# Side-chain replacements in a minibinder against a bacterial glutamine amidotransferase domain

The target was a bacterial glutamine amidotransferase domain-containing protein, and the sequence used may represent a single domain of it.

Target sequence: MDKRVVLIDHHDSFTYNIVHYLQDLGARVEVLEAQEGVSEDPRLSEASHILLSPGPGHPKDALESLNIIQKFYKAKPILGVCLGHQCIALAFGGKVERGKEPIHGKTSRLSFVANPLFQGLEQGFGVMRYHSLCVSVLPSSLECIATSEGVIMALKHRDYPIYGVQFHPESILCENGKAIFENFLILSQT

Starting minibinder, 66 residues: SFILPIYKILELIKLKLVEIFKKILKAASGAESDEDYDYEKEDREEQKIKRFFYKIYKKIFKIFNQ

Folding the sequences together gives this model.
């Protein structure tokens, strides 16, 4: 099946690790920069999947990505990584705040509940964290599907295939990263 | 197939440089506690390193996807 991923690039060095993993899994990847007007790009409508990259700053200022989530969450699978995860939380009415301390390049063990994104993965696998902001309030439309050390590390929409991960599955320091992207590509809108 | 190992090596180099840079910056600051240390300055300097590596990654991507 032909997978066409539109990746919204928030100008993060991890973006191209993600692109490479998706290409290695056989997806066609269109990289679109997060700039004014990108939410109106016709390639979003043509995509099978949308991915929101990591990036600097607060998700409240990622207006185009917030618009993309609202426009497409009923139509296409979406995965948000780090900043993108936080954008998903914010787009559905959650809150994103500074955590107790910044986490810069640290690994931790992931505790998760069964879900399609983590299909086939063992509990407690190591993930790489690089963030100072955390999701502090989840709206009723989203559920927490993974934690580490009391921090929400992954979320999903209760009704649509919309997922966020706070950690960096594309990092060399993260276990199972390719499998997570493979599981994302398997998702479809029904 | 050689591109993924290159990106992973670059990631390790970036993370190590950022770690070393932060240690040098904190040592040079003279701060004795986290309350005295200017984490906003540290974040600004870290973003310069990340931006440099972003340009490298983007250039590599363009070369191998032309």
């Amino acid at each position: 099946m032909d997978k066409r991923v539109v990746l919204i690039d928030h100008h993060d060095s991890f973006t191209y690790n993600i692109v490479h993993y998706l290409q290695d899994l056989g997806a066609r990847v269109e990289v679109l920069e997060a700039q004014e007007g990108v939410s109106e790009d016709p390639r979003l409508s043509e995509a099978s999947h949308i991915l929101l990259s990591p990036g600097p700053g607060h998700p409240k200022d990622a207006l185009e990505s917030l618009n993309i989530i609202q426009k497409f969450y009923k139509a296409k699978p979406i995965l948000g990584v780090c900043l993108g995860h936080q954008c998903i939380a914010l787009a559905f009415g959650g809150k994103v705040e500074r955590g107790k301390e910044p986490i810069h390049g640290k690994t931790s063990r992931l505790s998760f509940v069964a879900n399609p994104l983590f299909q086939g993965l063992e509990q407690g696998f190591g993930v790489m964290r690089y963030h100072s902001l955390c999701v502090s309030v989840l709206p009723s439309s989203l559920e927490c599907i993974a934690t580490s050390e009391g921090v929400i590390m992954a979320l999903k929409h209760r009704d649509y295939p919309i997922y966020g991960v706070q950690f960096h599955p594309e990092s060399i320091l993260c276990e199972n990263g390719k499998a997570i992207f493979e599981n994302f590509l398997i998702l479809s809108q029904t | 197939s050689f591109i993924l190992p290159i990106y992973k090596i670059l990631e390790l180099i970036k993370l190590k440089l950022v770690e070393i840079f932060k240690k040098i910056l904190k040592a040079a600051s003279g701060a004795e506690s986290d309350e005295d240390y200017d984490y906003e300055k540290e974040d600004r300097e870290e973003q310069k390193i990340k931006r440099f590596f972003y340009k490298i990654y983007k250039k590599i991507f363009k070369i191998f996807n032309q």

The site on the target combined helix, loop and strand surfaces. A helix presented F14, Y16, N17, V19, H20, Y21 and Q23, and was preceded by a polar stretch containing D9, H11, D12 and S13. The target also offered a loop running from E170 to L173, and strand residues including H104 and Y130. The binder faced this site with two helices.

All effects described here were calculated from the interfaces of predicted structures, so neither the structures nor the outcomes were measured. Each mutant was built on, and compared with, the best design so far, called the working design.

## 1. N65->H

Predicted affinity was essentially unchanged by N65->H. Near the end of the binder's second helix, the asparagine had formed a hydrogen bond with target Q23, and histidine did the same. Both side chains can donate and accept hydrogen bonds, which probably made them interchangeable here. The starting sequence remained the working design.

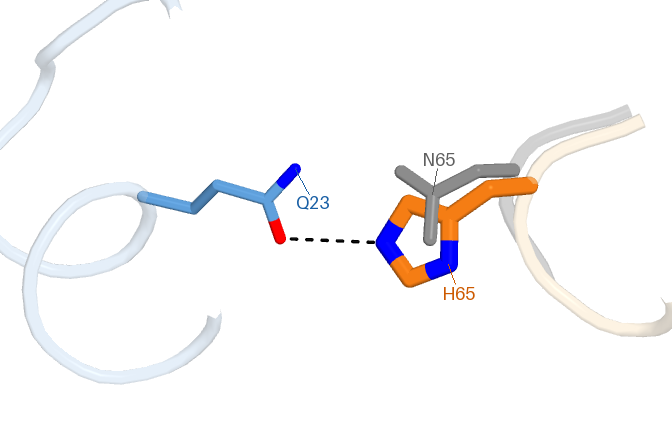
Binder N65->H beside target Q23, with the old side chain in gray, the new one in orange and the target residue in blue. Only one of the repeated predictions is pictured each time, with dashes for its possible hydrogen bonds; the discussion ignores those that don't recur across predictions.

## 2. E11->Y and K22->H

The mutant carrying E11->Y and K22->H was predicted to bind more weakly. Both positions lay in the binder's first helix. E11 had rested against target F14, S171 and I172, with hydrogen bonds to N17, S171 and the backbone of I172, while binder K22 had hydrogen-bonded to target H104.

The mutant could not be placed reliably on the target, so its contacts were unknown. A bulky tyrosine would plausibly struggle to reproduce the hydrogen bonds of a carboxylate, but the shorter reach of histidine might also have mattered. Neither replacement was kept.

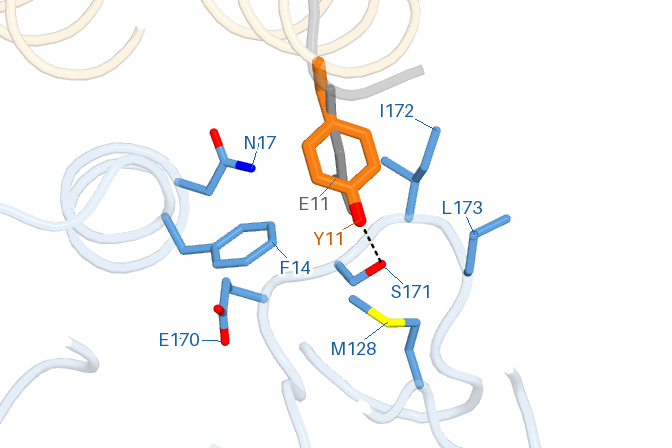
Binder E11->Y with surrounding target residues, including F14, N17, S171 and I172.

## 3. K8->F and F61->Y

Predicted affinity increased with K8->F and F61->Y. In the first helix, binder K8 had hydrogen-bonded to target Y21 and lain against I172. Phenylalanine gave up the hydrogen bond and packed against both, a reasonable match for an aromatic and an aliphatic neighbor. In the second helix, binder Y61 retained the contacts of phenylalanine with target Y16 and V19. Elsewhere, binder E11 lost its packing against target I172.

The clearer change in contacts was at position 8, but the gain could not be assigned to either replacement alone. Both entered the working design.

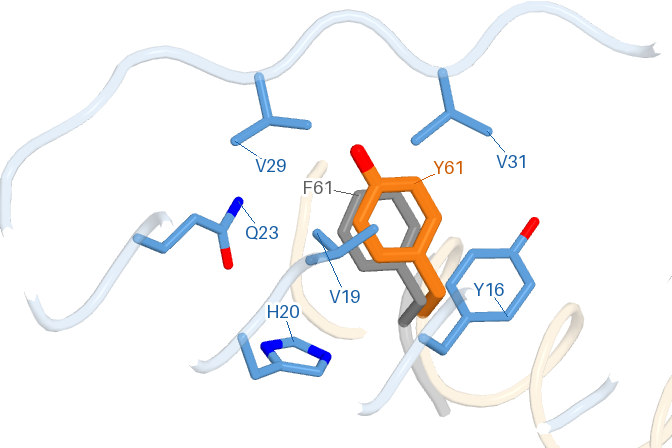
Binder F61->Y with nearby target residues, including Y16, V19, H20 and Q23.

## 4. E46->V

The calculation neither favored nor disfavored E46->V. In the second helix, the glutamate had packed against target Y130 and hydrogen-bonded to it, whereas valine leaned on target H104. Binder L15 gained contact with target L173, and binder Y39 gained packing and a hydrogen bond with target E101, while binder Y7 lost touch with target N17. These gains and losses may have roughly cancelled. The working design stayed as it was.

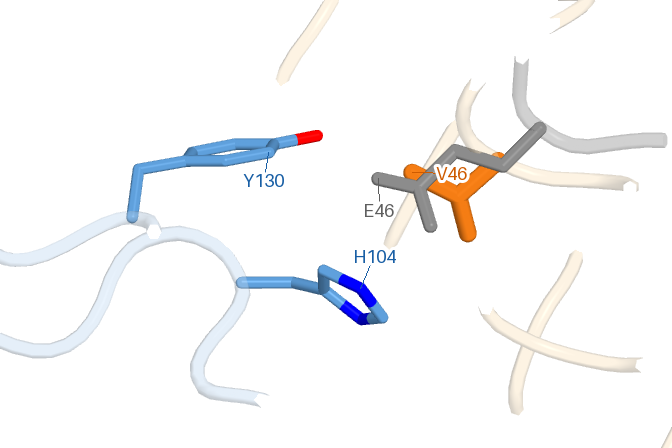
Binder E46->V next to target H104 and Y130.

## 5. Y7->T and Y61->M

Together, Y7->T and Y61->M were expected to reduce affinity sharply. Binder Y7, in the first helix, had spread across target Y16, N17 and H20. Threonine kept the Y16 contact and hydrogen-bonded to N17, but did not reach H20. Methionine at binder position 61 touched target Y16 but no longer V19.

Binder L4 also lost its contact with target Y21, although binder F8 and K14 picked up target N17 and F14, respectively. Thinner coverage of the target helix was a plausible cause, with the share of each replacement unresolved. The pair was dropped.

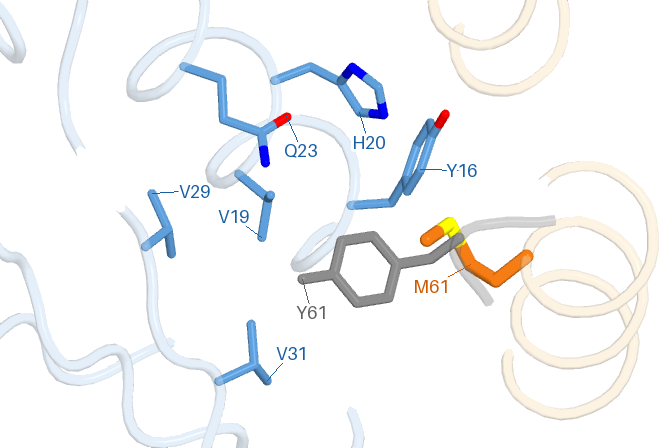
Binder Y61->M facing target residues that include Y16, V19, H20 and Q23.

## 6. F8->T and E11->W

Predicted binding was much weaker with F8->T and E11->W. In the working design, binder F8 had covered target Y21 and I172, while binder E11 had hydrogen-bonded to target N17, S171 and the I172 backbone.

No trustworthy arrangement of the mutant complex emerged, so any explanation rested on what had been removed. Threonine offers far less nonpolar surface than phenylalanine, and tryptophan cannot accept hydrogen bonds as glutamate does. Changing both, about one helical turn apart, may have undermined the binder's hold on the target loop. Neither was carried forward.

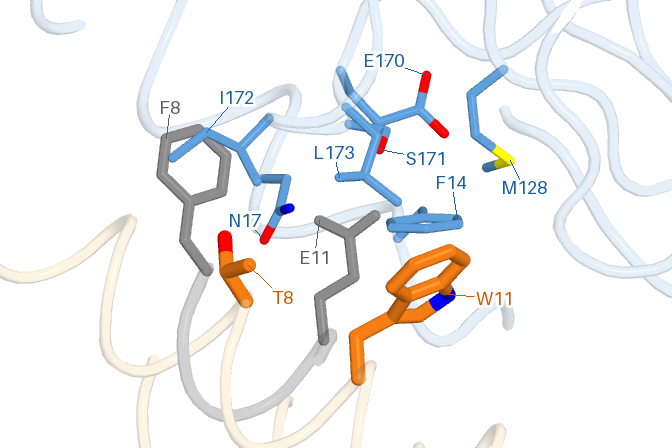
Binder E11->W and F8->T, with target residues including F14, N17, S171 and I172.

## 7. Y54->H

Y54->H was disfavored by the calculation. From the second helix, the tyrosine had hydrogen-bonded to target D9 and packed against D9, H11, D12, S13 and Y16. Histidine preserved the hydrogen bond and the packing with target D9, H11 and D12, but lost S13 and Y16. Because this replacement was made alone, it suggested that the reach of the larger ring mattered in addition to its hydrogen bond. The working design kept Y54.

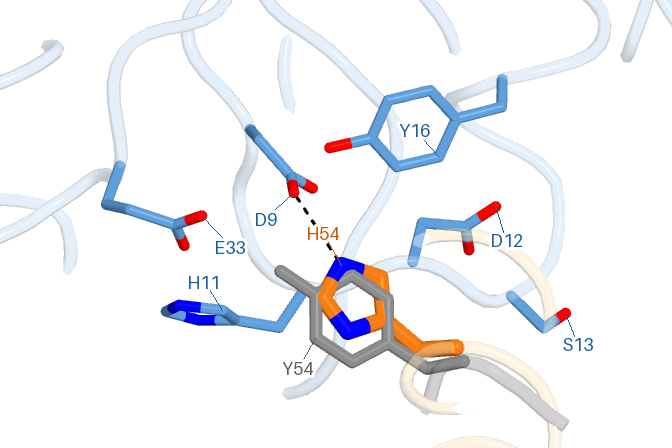
Binder Y54->H among target D9, H11, D12, S13, Y16 and E33.

## 8. S1->M

With S1->M, predicted affinity decreased. Neither serine nor methionine made a consistent target contact from this loop position at the binder's N terminus. Further along the chain, binder L4 lost target Y21 and binder Y7 lost target N17. The start of the first helix may have shifted, but the contacts at position 1 did not explain the result. Serine was retained.

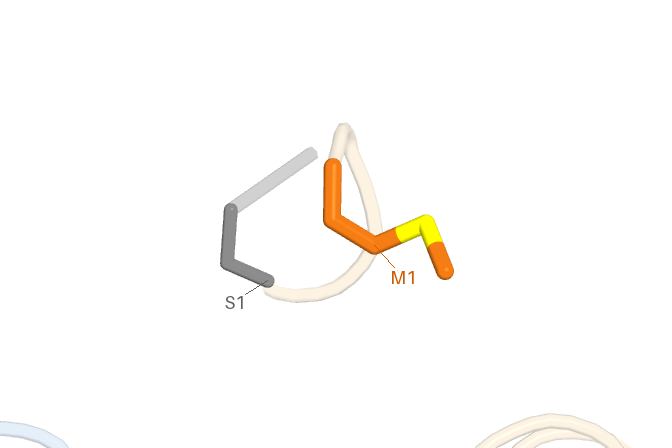
Binder S1->M, with the old binder laid onto the new pose and no target residue near enough to be drawn.

## 9. F8->W and Y39->S

The combination of F8->W and Y39->S was predicted to bind more weakly. Tryptophan maintained the packing against target Y21 and I172 and added a hydrogen bond to the backbone of target E170. Binder Y39, in the second helix, had only grazed target R98, and serine had no lasting contact.

These contacts offered no clear reason for the decline, and either replacement could have caused it. An added hydrogen bond was therefore a poor guide to the overall result. The working design kept F8 and Y39.

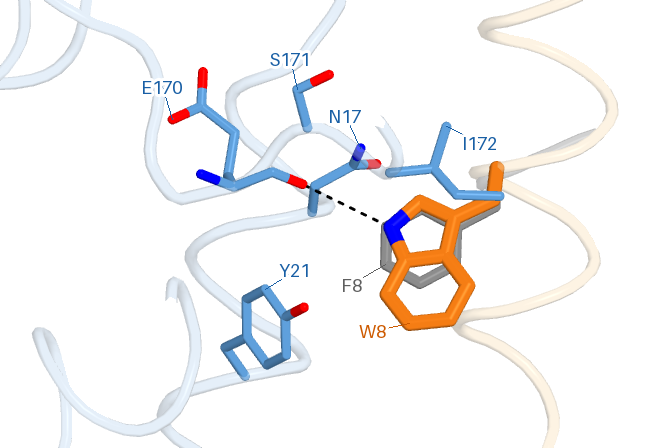
Binder F8->W with target N17, Y21, E170, S171 and I172.

## 10. K14->E

The charge reversal K14->E was expected to enhance affinity. At this first-helix position, lysine and glutamate each hydrogen-bonded to target S13, so the informative change lay elsewhere. Binder K50, on the second helix, gained a salt bridge with target D12 and a hydrogen bond to target S13, while binder Y7 lost its contact with target N17.

One reading was that binder K14 had repelled K50, and that a negative charge let K50 settle against the target loop. E14 became part of the working design.

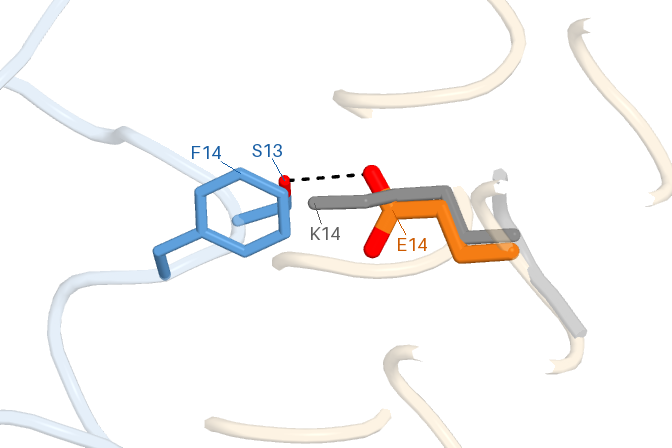
Binder K14->E beside target S13 and F14.

## 11. L4->V and Y61->M

Predicted binding was weaker after L4->V and Y61->M. Early in the first helix, binder L4 had spanned target H20 and Y21, but the shorter valine reached only H20. Binder Y61 had contacted target Y16, V19 and H20, and methionine lost H20. The hydrogen bond from binder N65 to target Q23 also disappeared.

As in mutant 5, reduced packing along the target helix was a likely cause, although neither mutant isolated the methionine. Both replacements were set aside.

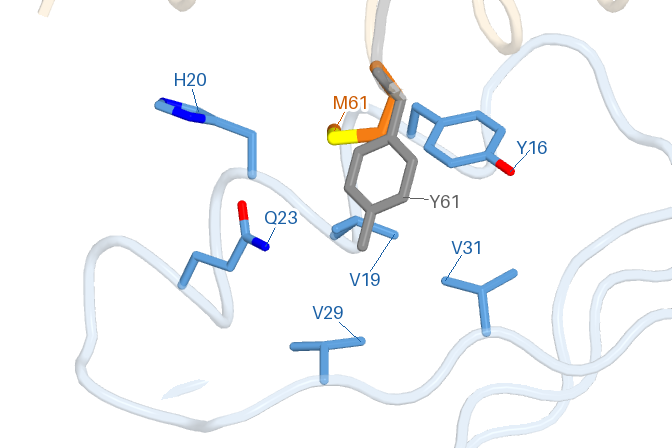
Binder Y61->M shown with target Y16, V19, H20, Q23, V29 and V31.

## 12. E11->Q and E14->Q

The calculation strongly disfavored E11->Q with E14->Q. Binder Q11 still packed against target F14 and S171 and hydrogen-bonded to the I172 backbone, but the hydrogen bonds to N17 and S171 were gone. Binder Q14 kept its bond to target S13, yet binder K50 lost its links to target D12 and S13. A new contact appeared between binder L15 and target F14.

Glutamine is nearly the size of glutamate, but it is neutral and has a hydrogen-bond donor in place of one acceptor. The large penalty thus pointed to charge and hydrogen bonding, without showing how much each position contributed. Both glutamates stayed.

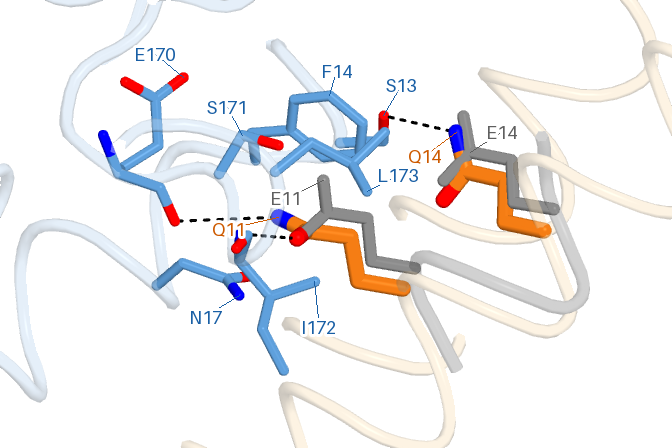
Binder E11->Q and E14->Q with target residues including S13, F14, N17, S171 and I172.

## 13. L12->V and N65->H

L12->V with N65->H left predicted binding about the same. In the first helix, binder L12 had packed against target I172, which valine only brushed. Histidine at binder position 65 again preserved the hydrogen bond to target Q23, this time packing against it too. Either both positions were tolerant, or a small loss offset a small gain. The working design was unchanged.

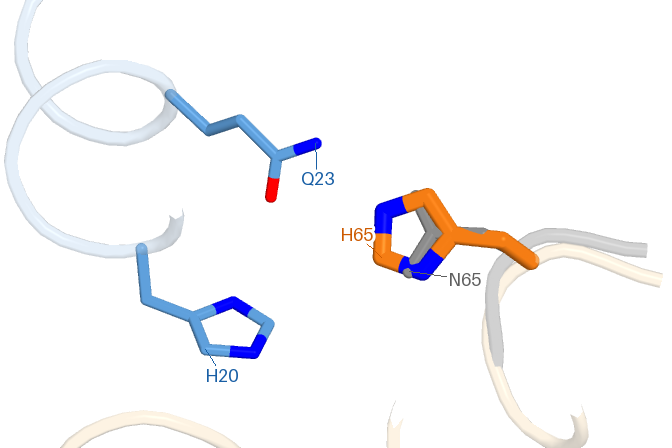
Binder N65->H near target H20 and Q23.

## 14. Y7->S

Predicted affinity held roughly steady with Y7->S. The tyrosine's packing against target Y16 and H20 was lost, but serine hydrogen-bonded to target N17, and binder F8 gained contact with that same residue. These new interactions may have compensated for the missing ring.

A large side chain was thus not essential at binder position 7, which cautioned against blaming mutant 5 on the loss of this ring alone. With no predicted advantage, serine was not adopted.

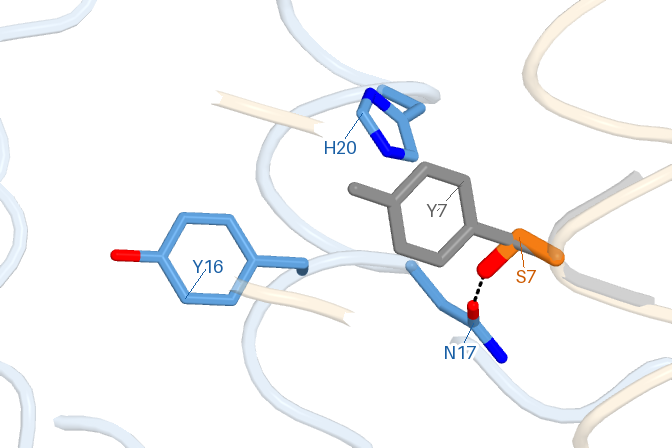
Binder Y7->S alongside target Y16, N17 and H20.

## 15. E46->V

Made on the working design that now contained E14, the E46->V mutant was predicted to bind more tightly. The glutamate had packed against and hydrogen-bonded to both target H104 and Y130. Valine gave up the hydrogen bonds but stayed against both rings. New packing also joined binder E14 to target F14, binder L15 to target L173, and binder Y39 to target E101.

The same replacement had been neutral in mutant 4, where valine contacted only target H104, and the two backgrounds differed only by K14->E. A compact nonpolar side chain may have avoided the cost of partly burying a charge, with a net benefit only when it could meet both rings. V46 was carried forward.

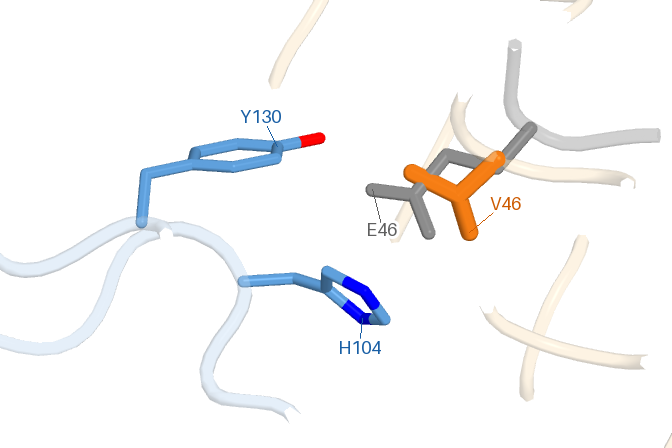
Binder E46->V with target H104 and Y130.

## The resulting design

Mutant 15 was the best design overall. It carried K8->F, K14->E, E46->V and F61->Y, its interface was modelled with confidence, and its predicted binding was much stronger than that of the starting design.

Final sequence: SFILPIYFILELIELKLVEIFKKILKAASGAESDEDYDYEKEDREVQKIKRFFYKIYKKIYKIFNQ

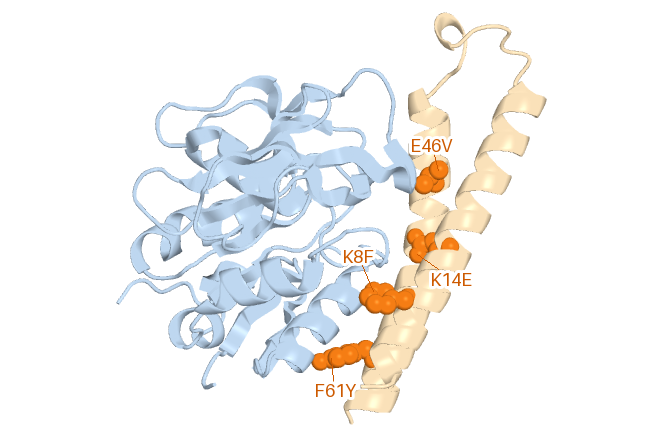
The whole final complex, with the target in pale blue, the binder in pale orange and the side chains that differ from the start as orange spheres.

## What the predictions favored against this target

In the polar part of the site, the predictions favored glutamate at binder positions 11 and 14. E11 linked target N17, S171 and the I172 backbone. E14 bonded to target S13 and appeared to help binder K50 pair with target D12. Nearby, tyrosine was preferred to histidine at binder position 54, against target D9, H11 and D12.

Along the target helix, the favored set was leucine at binder position 4, phenylalanine at 8 and tyrosine at 61, covering target Y16, V19, H20 and Y21, although these positions were only tested in double mutants. Against target H104 and Y130, valine was favored at binder position 46 once E14 was present. There was more latitude at binder position 7, which tolerated serine, and at 65, which tolerated histidine alone or together with valine at 12.

The predictions argued against neutralizing the binder's E11 and E14 together, and against methionine at position 1. Both mutants with an aromatic residue at position 11 were disfavored, as were both with methionine at 61, though each carried a second replacement. Shortening the binder's reach along the target helix also looked risky near target Y21, since every mutant seen to lose its contact with binder position 4 was predicted to bind more weakly.